Designing a helical minibinder against a DUF995 protein

The target is a DUF995 domain-containing protein from Paracoccaceae, possibly a single domain of it. Its binding site spans strands and loops that mix aromatic and acidic side chains. The structures and binding effects described here all come from prediction, and none has been measured.

Target sequence: MTMRKALLAALLALPLPALAEGGKPLTAEEFDTLTRGKVMDTWSFGSIYGVEKFLPGGRSIWEDERGCMYGTWEQVGEMICFTYEDDPSTPDCWTYFDTGDGGLSAQFNGDPSVEPIYLKPSNHAMTCNEYLGA

Starting binder, 86 residues long: SEDIEELKKIREPIEKIKRKLIRLMFKVYREYEKHEKKADDDDDDGNAKIVKNLAKIIKIIEKILIFLTFMLDIIDFLIEILEEEE

Predicted structure:
Amino acid sequence: MTMRKALLAALLALPLPALAEGGKPLTAEEFDTLTRGKVMDTWSFGSIYGVEKFLPGGRSIWEDERGCMYGTWEQVGEMICFTYEDDPSTPDCWTYFDTGDGGLSAQFNGDPSVEPIYLKPSNHAMTCNEYLGA
Amino acid sequence: SEDIEELKKIREPIEKIKRKLIRLMFKVYREYEKHEKKADDDDDDGNAKIVKNLAKIIKIIEKILIFLTFMLDIIDFLIEILEEEE
């Protein structure tokens, strides 16, 4: 048995009402304060599937195995919606929550039946150039 | 060791497939939401049927993702055992 699996099992055994998604969705100001200037790994189903860097002015850069995608975000109702250069007509909207550990959780389109994603501070620098973009 | 390297070679394509399926899942969720919004129209033959089919596809993708996660966990466990032997 590995210490990593024992640690993960211990985390899942914590009192879930304190760890459940819910509570108050973040406003744009709160989201910006928590994310601006950071590079964050994006987790789904226990795997990092992309990395996002948040820049001033609601700008963001997404990197995965396809390369770099430059975008912006804005608040729409209770959600934070991202629009990227490769599909500027189709925003991706999320309800974000502060997990209290330097990270965030998010529900796609505010839908709690969808497996949540998690944003966690990254230890890696992006390869993408911050100056490039629309 | 050779066994560790072989496990890593098996692991890599599984993880790549998993990431692609995560992206596909969110693409299908976007289509689901688009058709759900349209379903308030008169649509016994239209949007309501599409929404049900997209929900089924989402559930299938989720089950595949759970299975791939389990496979990766097994591979990682085996790598850790072999690293401890060395």
């Amino acid at each position: 048995m590995t210490m990593r699996k024992a640690l993960l099992a211990a985390l899942l055994a914590l009192p879930l009402p304190a760890l459940a998604e819910g509570g108050k969705p973040l406003t744009a100001e709160e989201f910006d304060t928590l994310t601006r200037g950071k590079v964050m790994d994006t987790w789904s189903f226990g795997s990092i599937y992309g990395v996002e860097k948040f820049l001033p002015g609601g700008r963001s850069i997404w990197e995965d195995e396809r390369g770099c995608m430059y975008g912006t975000w804005e608040q729409v109702g209770e959600m934070i919606c991202f629009t990227y250069e490769d599909d500027p007509s189709t925003p991706d909207c999320w309800t974000y929550f502060d997990t209290g550990d330097g990270g965030l959780s998010a529900q796609f389109n505010g839908d709690p039946s969808v497996e949540p994603i998690y944003l966690k501070p990254s230890n890696h620098a992006m390869t993408c150039n911050e100056y490039l973009g629309a | 060791s050779e066994d560790i390297e072989e496990l890593k070679k098996i692991r890599e394509p599984i993880e790549k497939i998993k990431r692609k399926l995560i992206r596909l899942m969110f693409k299908v969720y976007r289509e689901y939401e688009k058709h759900e919004k349209k379903a308030d129209d008169d649509d016994d033959d239209g949007n309501a049927k599409i929404v049900k089919n997209l929900a089924k596809i989402i559930k299938i993708i989720e089950k595949i993702l759970i299975f791939l996660t389990f496979m990766l966990d097994i591979i990682d466990f085996l790598i850790e055992i072999l690293e401890e032997e060395e």

Round 1. The starting design, the first lead, receives R19E, K20S and L65A. Binder R19 lies against target Y49 and forms a salt bridge with target E65, which K20 grazes; binder L65 rests on target F45. The combination is predicted to diminish binding sharply. No reliable bound arrangement emerges, so repulsion between the new glutamate and target E65 is only a possible cause.

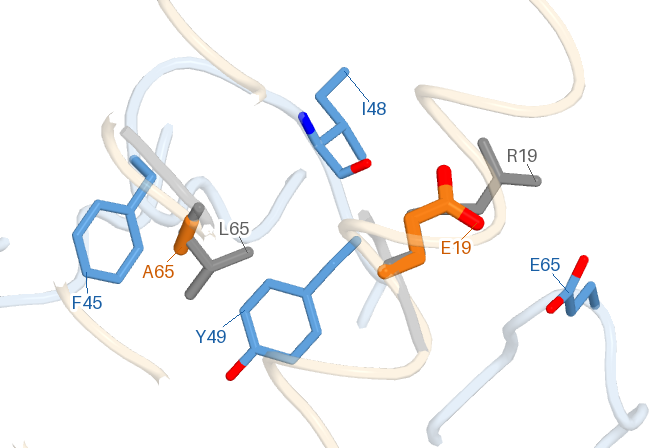
R19E and L65A near target F45, Y49 and E65, with old side chains gray, new ones orange and target residues blue. Each close-up shows one of several predicted models, with close polar atoms joined by dashes; the description keeps to bonds found in a majority of the models.

Round 2. R30K and F77V replace an arginine that touches target T90 and F108 and pairs with D92, and a phenylalanine against target M1. These changes are expected to enhance affinity, and the variant becomes the current lead. Binder K30 keeps the salt bridge and hydrogen-bonds to the target's T90 backbone, while V77 makes no lasting contact. Lysine may fit this spot better, although neither change is tested alone.

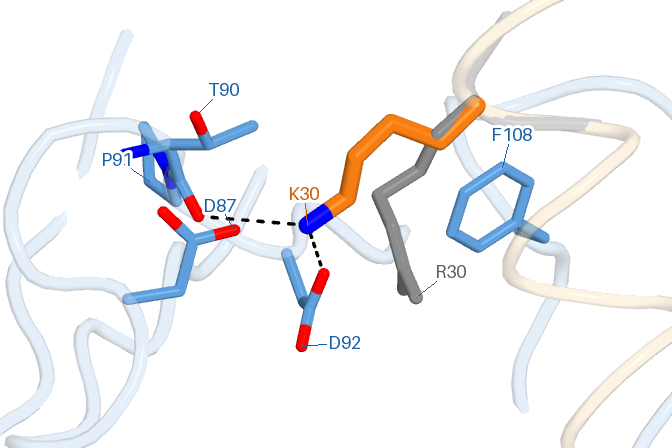
R30K beside target D87, T90 and D92.

Round 3. Next come R23T, Y29V and E33Q. Binder R23 pairs with target D64 and E65, Y29 covers target F108 and V114, and E33 hydrogen-bonds to target N109. Together the changes are expected to reduce affinity greatly. The threonine bonds to target Y49 and the glutamine retains N109, but the valine loses V114 and the binder shifts. The shorter side chains may fill the interface poorly.

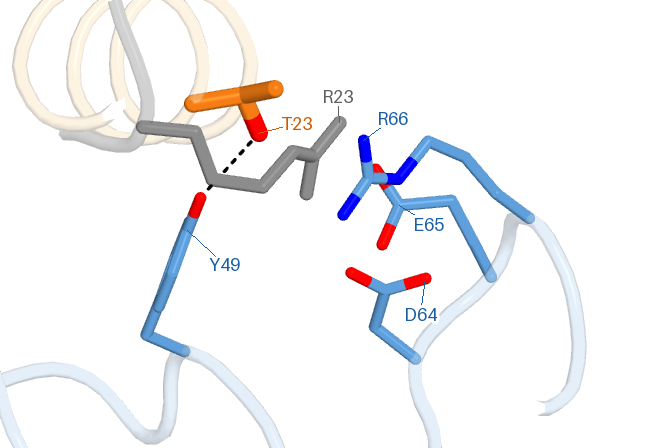
R23T among target Y49, D64, E65 and R66.

Round 4. K20E and Y29F alter a lysine that skims target E65 and the tyrosine over target F108 and V114. Predicted binding is essentially unchanged, so the lead stays. The phenylalanine keeps both contacts, suggesting that the hydroxyl is dispensable, and the glutamate seems tolerated despite the like charge of target E65.

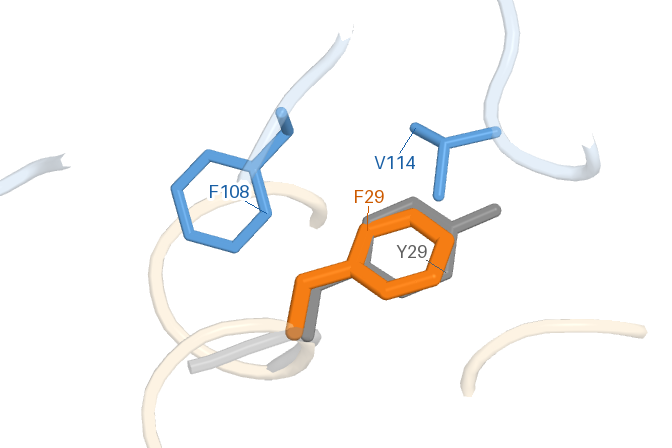
Y29F with target F108 and V114.

Round 5. The changes are K30E, T69I and L72N. Binder K30 engages target T90 and D92, while T69 and L72 brush target F45 and S47, respectively. This set is predicted to diminish binding. The isoleucine settles against target F45 and the asparagine has no steady partner. The glutamate faces target D87 and D92, making charge repulsion a likely cause.

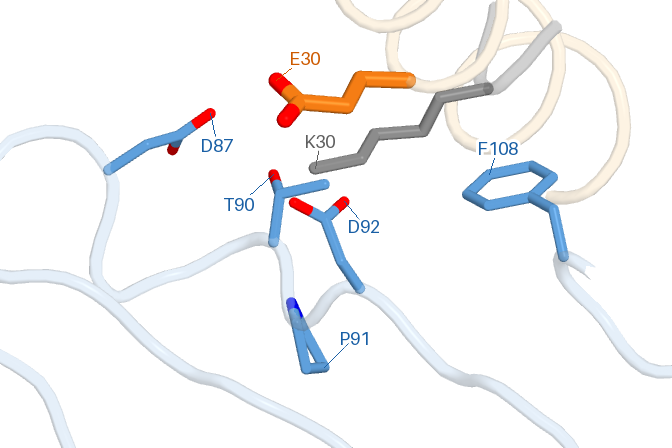
K30E near target D87, T90 and D92.

Round 6. K30E now accompanies E15Q and L65M. In the lead, binder K30 pairs with target D92, E15 hydrogen-bonds to target S47, and L65 meets target F45. A large reduction in affinity is expected. The methionine preserves its contact, but the glutamine loses the bond and binder E30 again confronts two aspartates, which supports the case for repulsion.

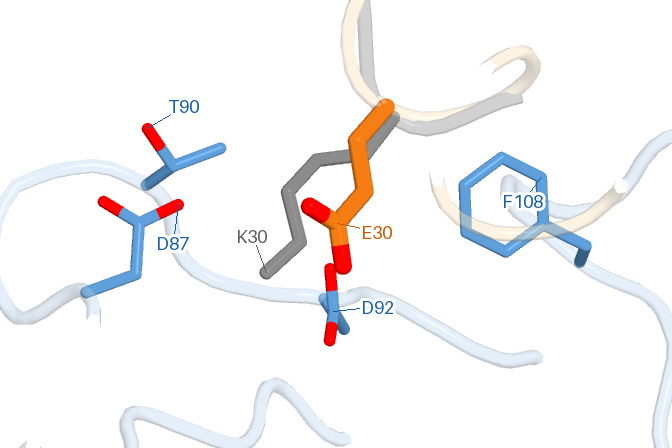
K30E by target D87 and D92, with the old binder overlaid on the new pose.

Round 7. I22L and Y29R change an isoleucine lying on target S44 and Y49 and the tyrosine on target F108 and V114. The pair is predicted to diminish binding strongly. Both replacements keep those partners, and the leucine also reaches target F45. Binder E15 loses target S47 and binder F26 loses target I117, but the contacts do not clearly explain so large an effect.

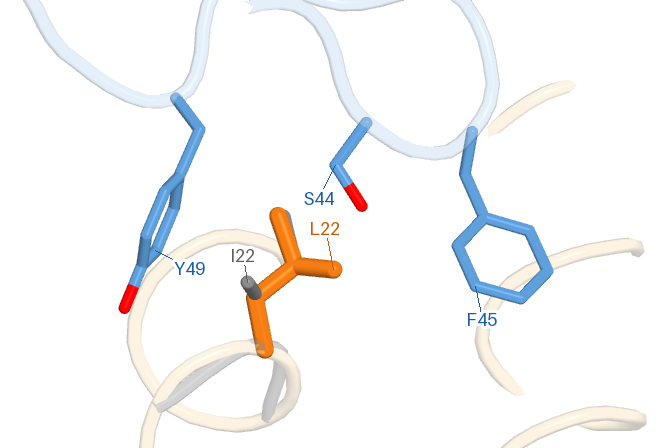
I22L beside target S44, F45 and Y49, with the old binder overlaid on the new pose.

Round 8. This round combines R19A, Y29Q and D73Q. Binder R19 contacts target Y49 and E65, Y29 contacts target F108 and V114, and D73 has no stable partner. The trio is predicted to boost binding and joins the current lead. Binder A19 still touches target Y49, Q29 keeps both neighbors, and Q73 stays unengaged. Binder K20, F26 and K30 gain contacts with target E65, V114 and F108, respectively, so closer seating may outweigh the lost salt bridge.

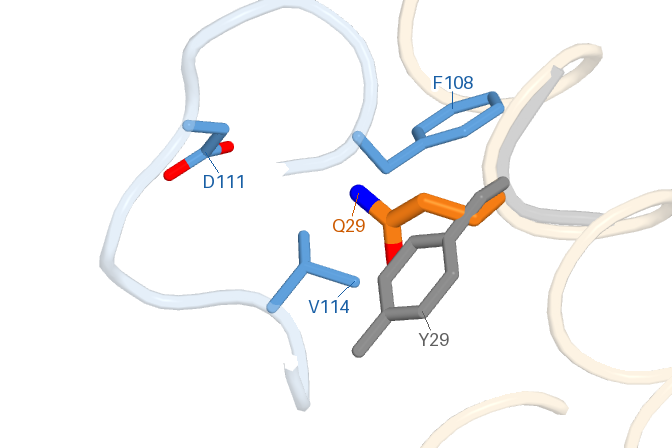
Y29Q near target F108, D111 and V114.

Round 9. R23Y and L65I replace the arginine paired with target D64 and E65 and the leucine on target F45. Expected affinity hardly moves, and the lead is retained. The tyrosine lies against target Y49 and hydrogen-bonds to R66, while the isoleucine keeps F45. These contacts, with a new salt bridge from binder K16 to target E65, may offset the arginine's loss.

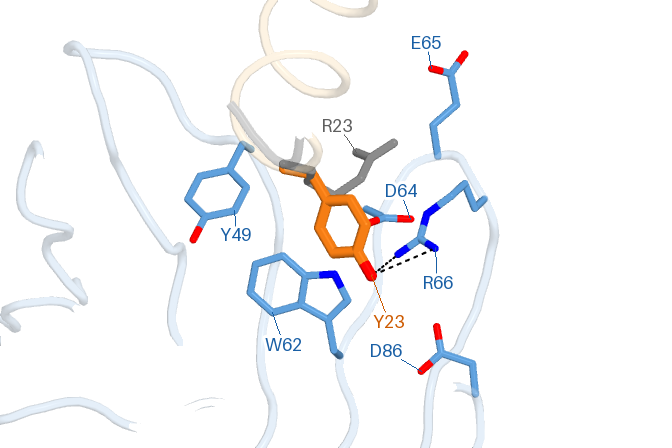
R23Y among target Y49, D64, E65 and R66.

Round 10. E15D and R23S shorten the glutamate bonded to target S47 and the arginine spanning target Y49, D64 and E65. The changes are expected to reduce affinity. Both new side chains make only glancing contacts, probably for lack of reach, and a new bond from binder T69 to the target's F45 backbone apparently does not compensate.

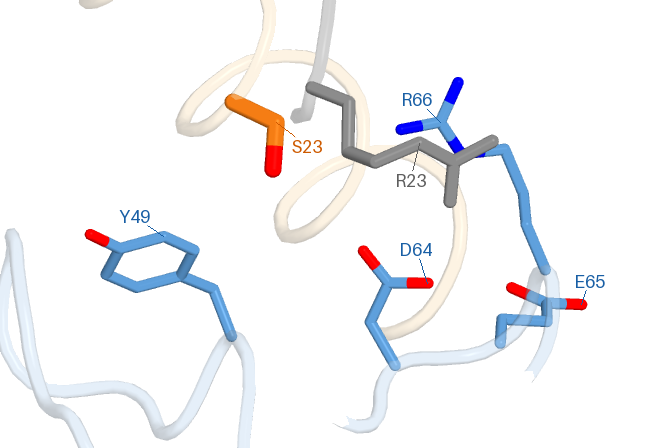
R23S with target Y49, D64 and E65.

Round 11. I22V and L72V trim an isoleucine touching target S44, F45 and Y49 and a leucine grazing target S47. Binding is predicted to stay about level, leaving the lead in place. Binder V22 loses target F45, and V72 has no steady contact. Binder I66 and T69 now engage that phenylalanine, perhaps balancing the loss.

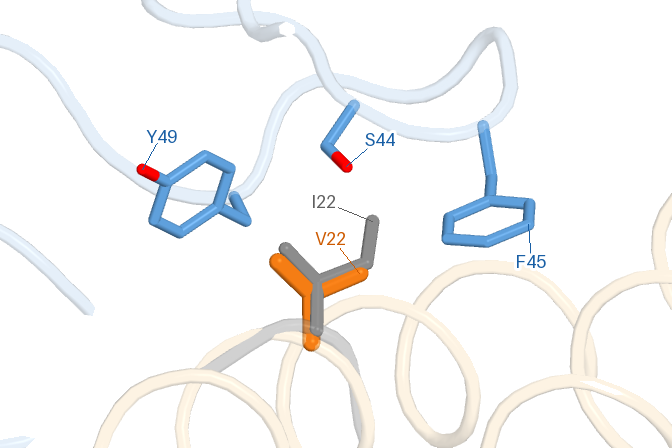
I22V near target S44, F45 and Y49, with the old binder overlaid on the new pose.

Round 12. M25Y and F26Y alter a methionine on target F45 and a phenylalanine nestled among target Y49, W94, F108, V114 and I117. Enhanced affinity is expected, and both changes enter the current lead. The tyrosines keep those contacts, and each hydrogen-bonds to the target's E115 backbone. Binder Y25 also reaches target V114, and Y26 bonds to target S44. The likely benefit is polar anchoring added to nonpolar packing, though the two contributions cannot be separated.

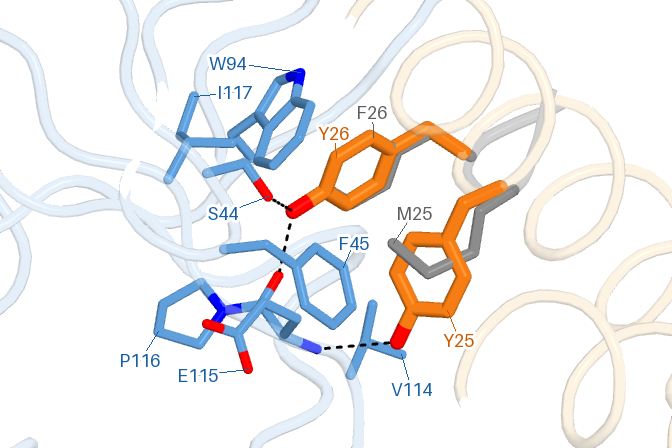
M25Y and F26Y with target S44, F45, W94, V114 and E115.

Round 13. R23K, Y26T and Q29N follow. Binder R23 pairs with target D64 and E65, Y26 occupies the patch around target W94, and Q29 touches target F108 and V114. The set is predicted to diminish binding severely. The asparagine keeps its partners, the lysine loses target D64, and the threonine makes no lasting contact. Removing the aromatic ring is probably the main cost.

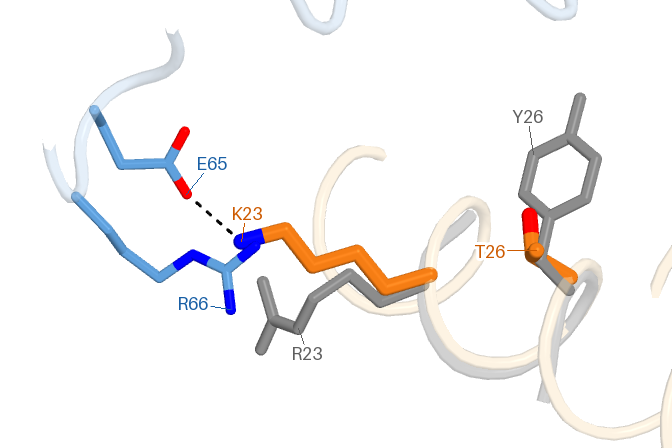
Y26T and R23K with target E65 and R66, the old binder overlaid on the new pose.

Round 14. Y25W and E33Q replace the tyrosine on target F45, V114 and E115 and a glutamate bonded to target N109, close to D111. Affinity is expected to remain similar, and neither change is kept. The tryptophan preserves the packing but loses the backbone bond, while the glutamine bonds to both target N109 and D111. Loss and gain may cancel.

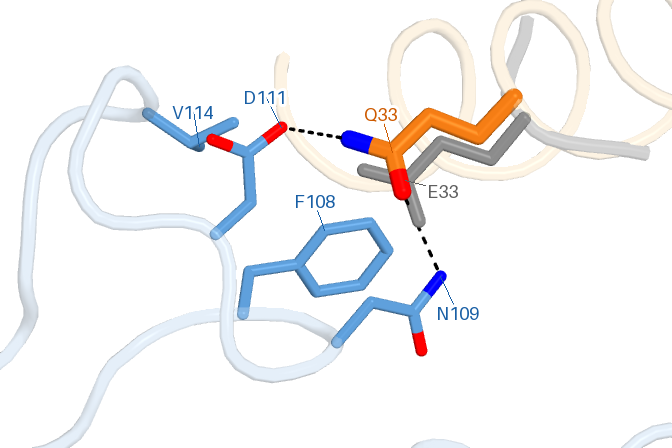
E33Q beside target F108, N109 and D111.

Round 15. Q29E and E62D alter the glutamine on target F108 and V114 and a glutamate at the edge of target F45. With little difference in predicted binding, the lead stands. Both replacements keep the same contacts, suggesting tolerance of modest changes here.

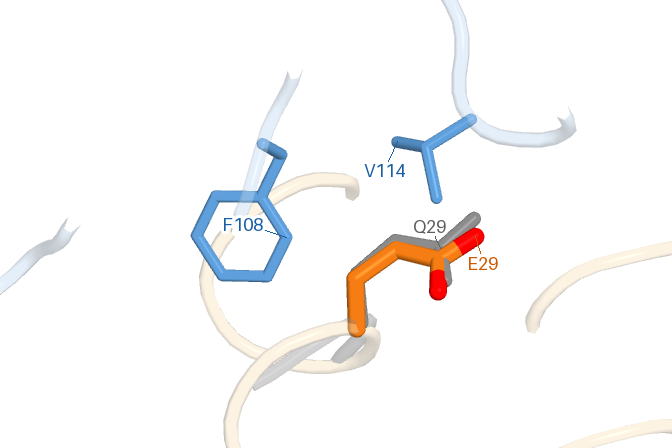
Q29E next to target F108 and V114.

Round 16. R23N and L72Q replace the arginine paired with target D64 and E65 and the leucine brushing target S47. Binding is predicted to hold steady, so the lead is unchanged. The glutamine remains peripheral. The asparagine rests on target Y49 and bonds to its backbone, and binder E15 regains target S47, which may make up for the lost salt bridges.

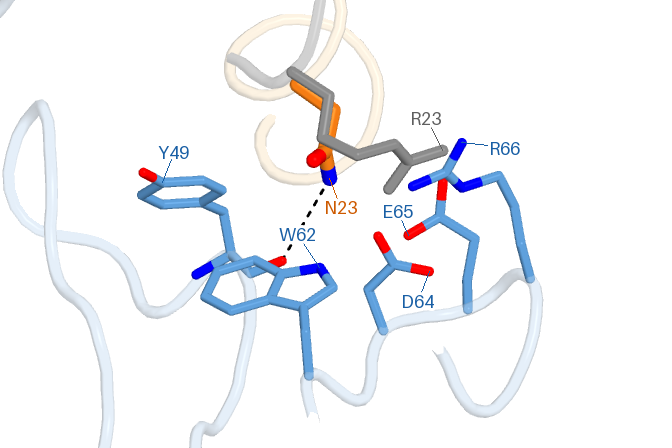
R23N among target Y49, D64, E65 and R66.

The best design is the lead from round 12, carrying R19A, M25Y, F26Y, Y29Q, R30K, D73Q and F77V. Its interface is modelled with confidence, and its changes are expected to enhance affinity greatly over the start.

Final sequence: SEDIEELKKIREPIEKIKAKLIRLYYKVQKEYEKHEKKADDDDDDGNAKIVKNLAKIIKIIEKILIFLTFMLQIIDVLIEILEEEE

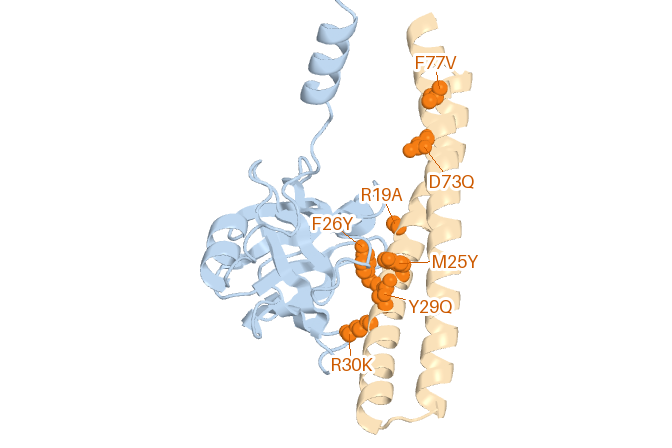
The final complex, with the target pale blue, the binder pale orange and side chains that differ from the start as orange spheres.

The predictions favor an interface carried by the binder's first helix. At its center, tyrosines at positions 25 and 26 cover the target's nonpolar surface and bond to its E115 backbone. Nearby, binder K18 and an aliphatic residue at 22, isoleucine or valine, engage the target stretch from S44 to Y49, supported by L65 on the second helix. Lysine at binder position 30 complements target D87 and D92, and glutamate or glutamine at 33 bonds to target N109.

Other binder positions allow more choice. Alanine suffices at 19, and 29 accepts glutamine, glutamate, tyrosine or phenylalanine. Position 23 accepts arginine, tyrosine or asparagine, each finding a polar partner. The predictions disfavor designs with glutamate at 19 or 30 facing the target's acids, serine or threonine at 23, a small residue at 26, or I22L together with Y29R. Because every round combines changes, these preferences for individual positions remain inferences.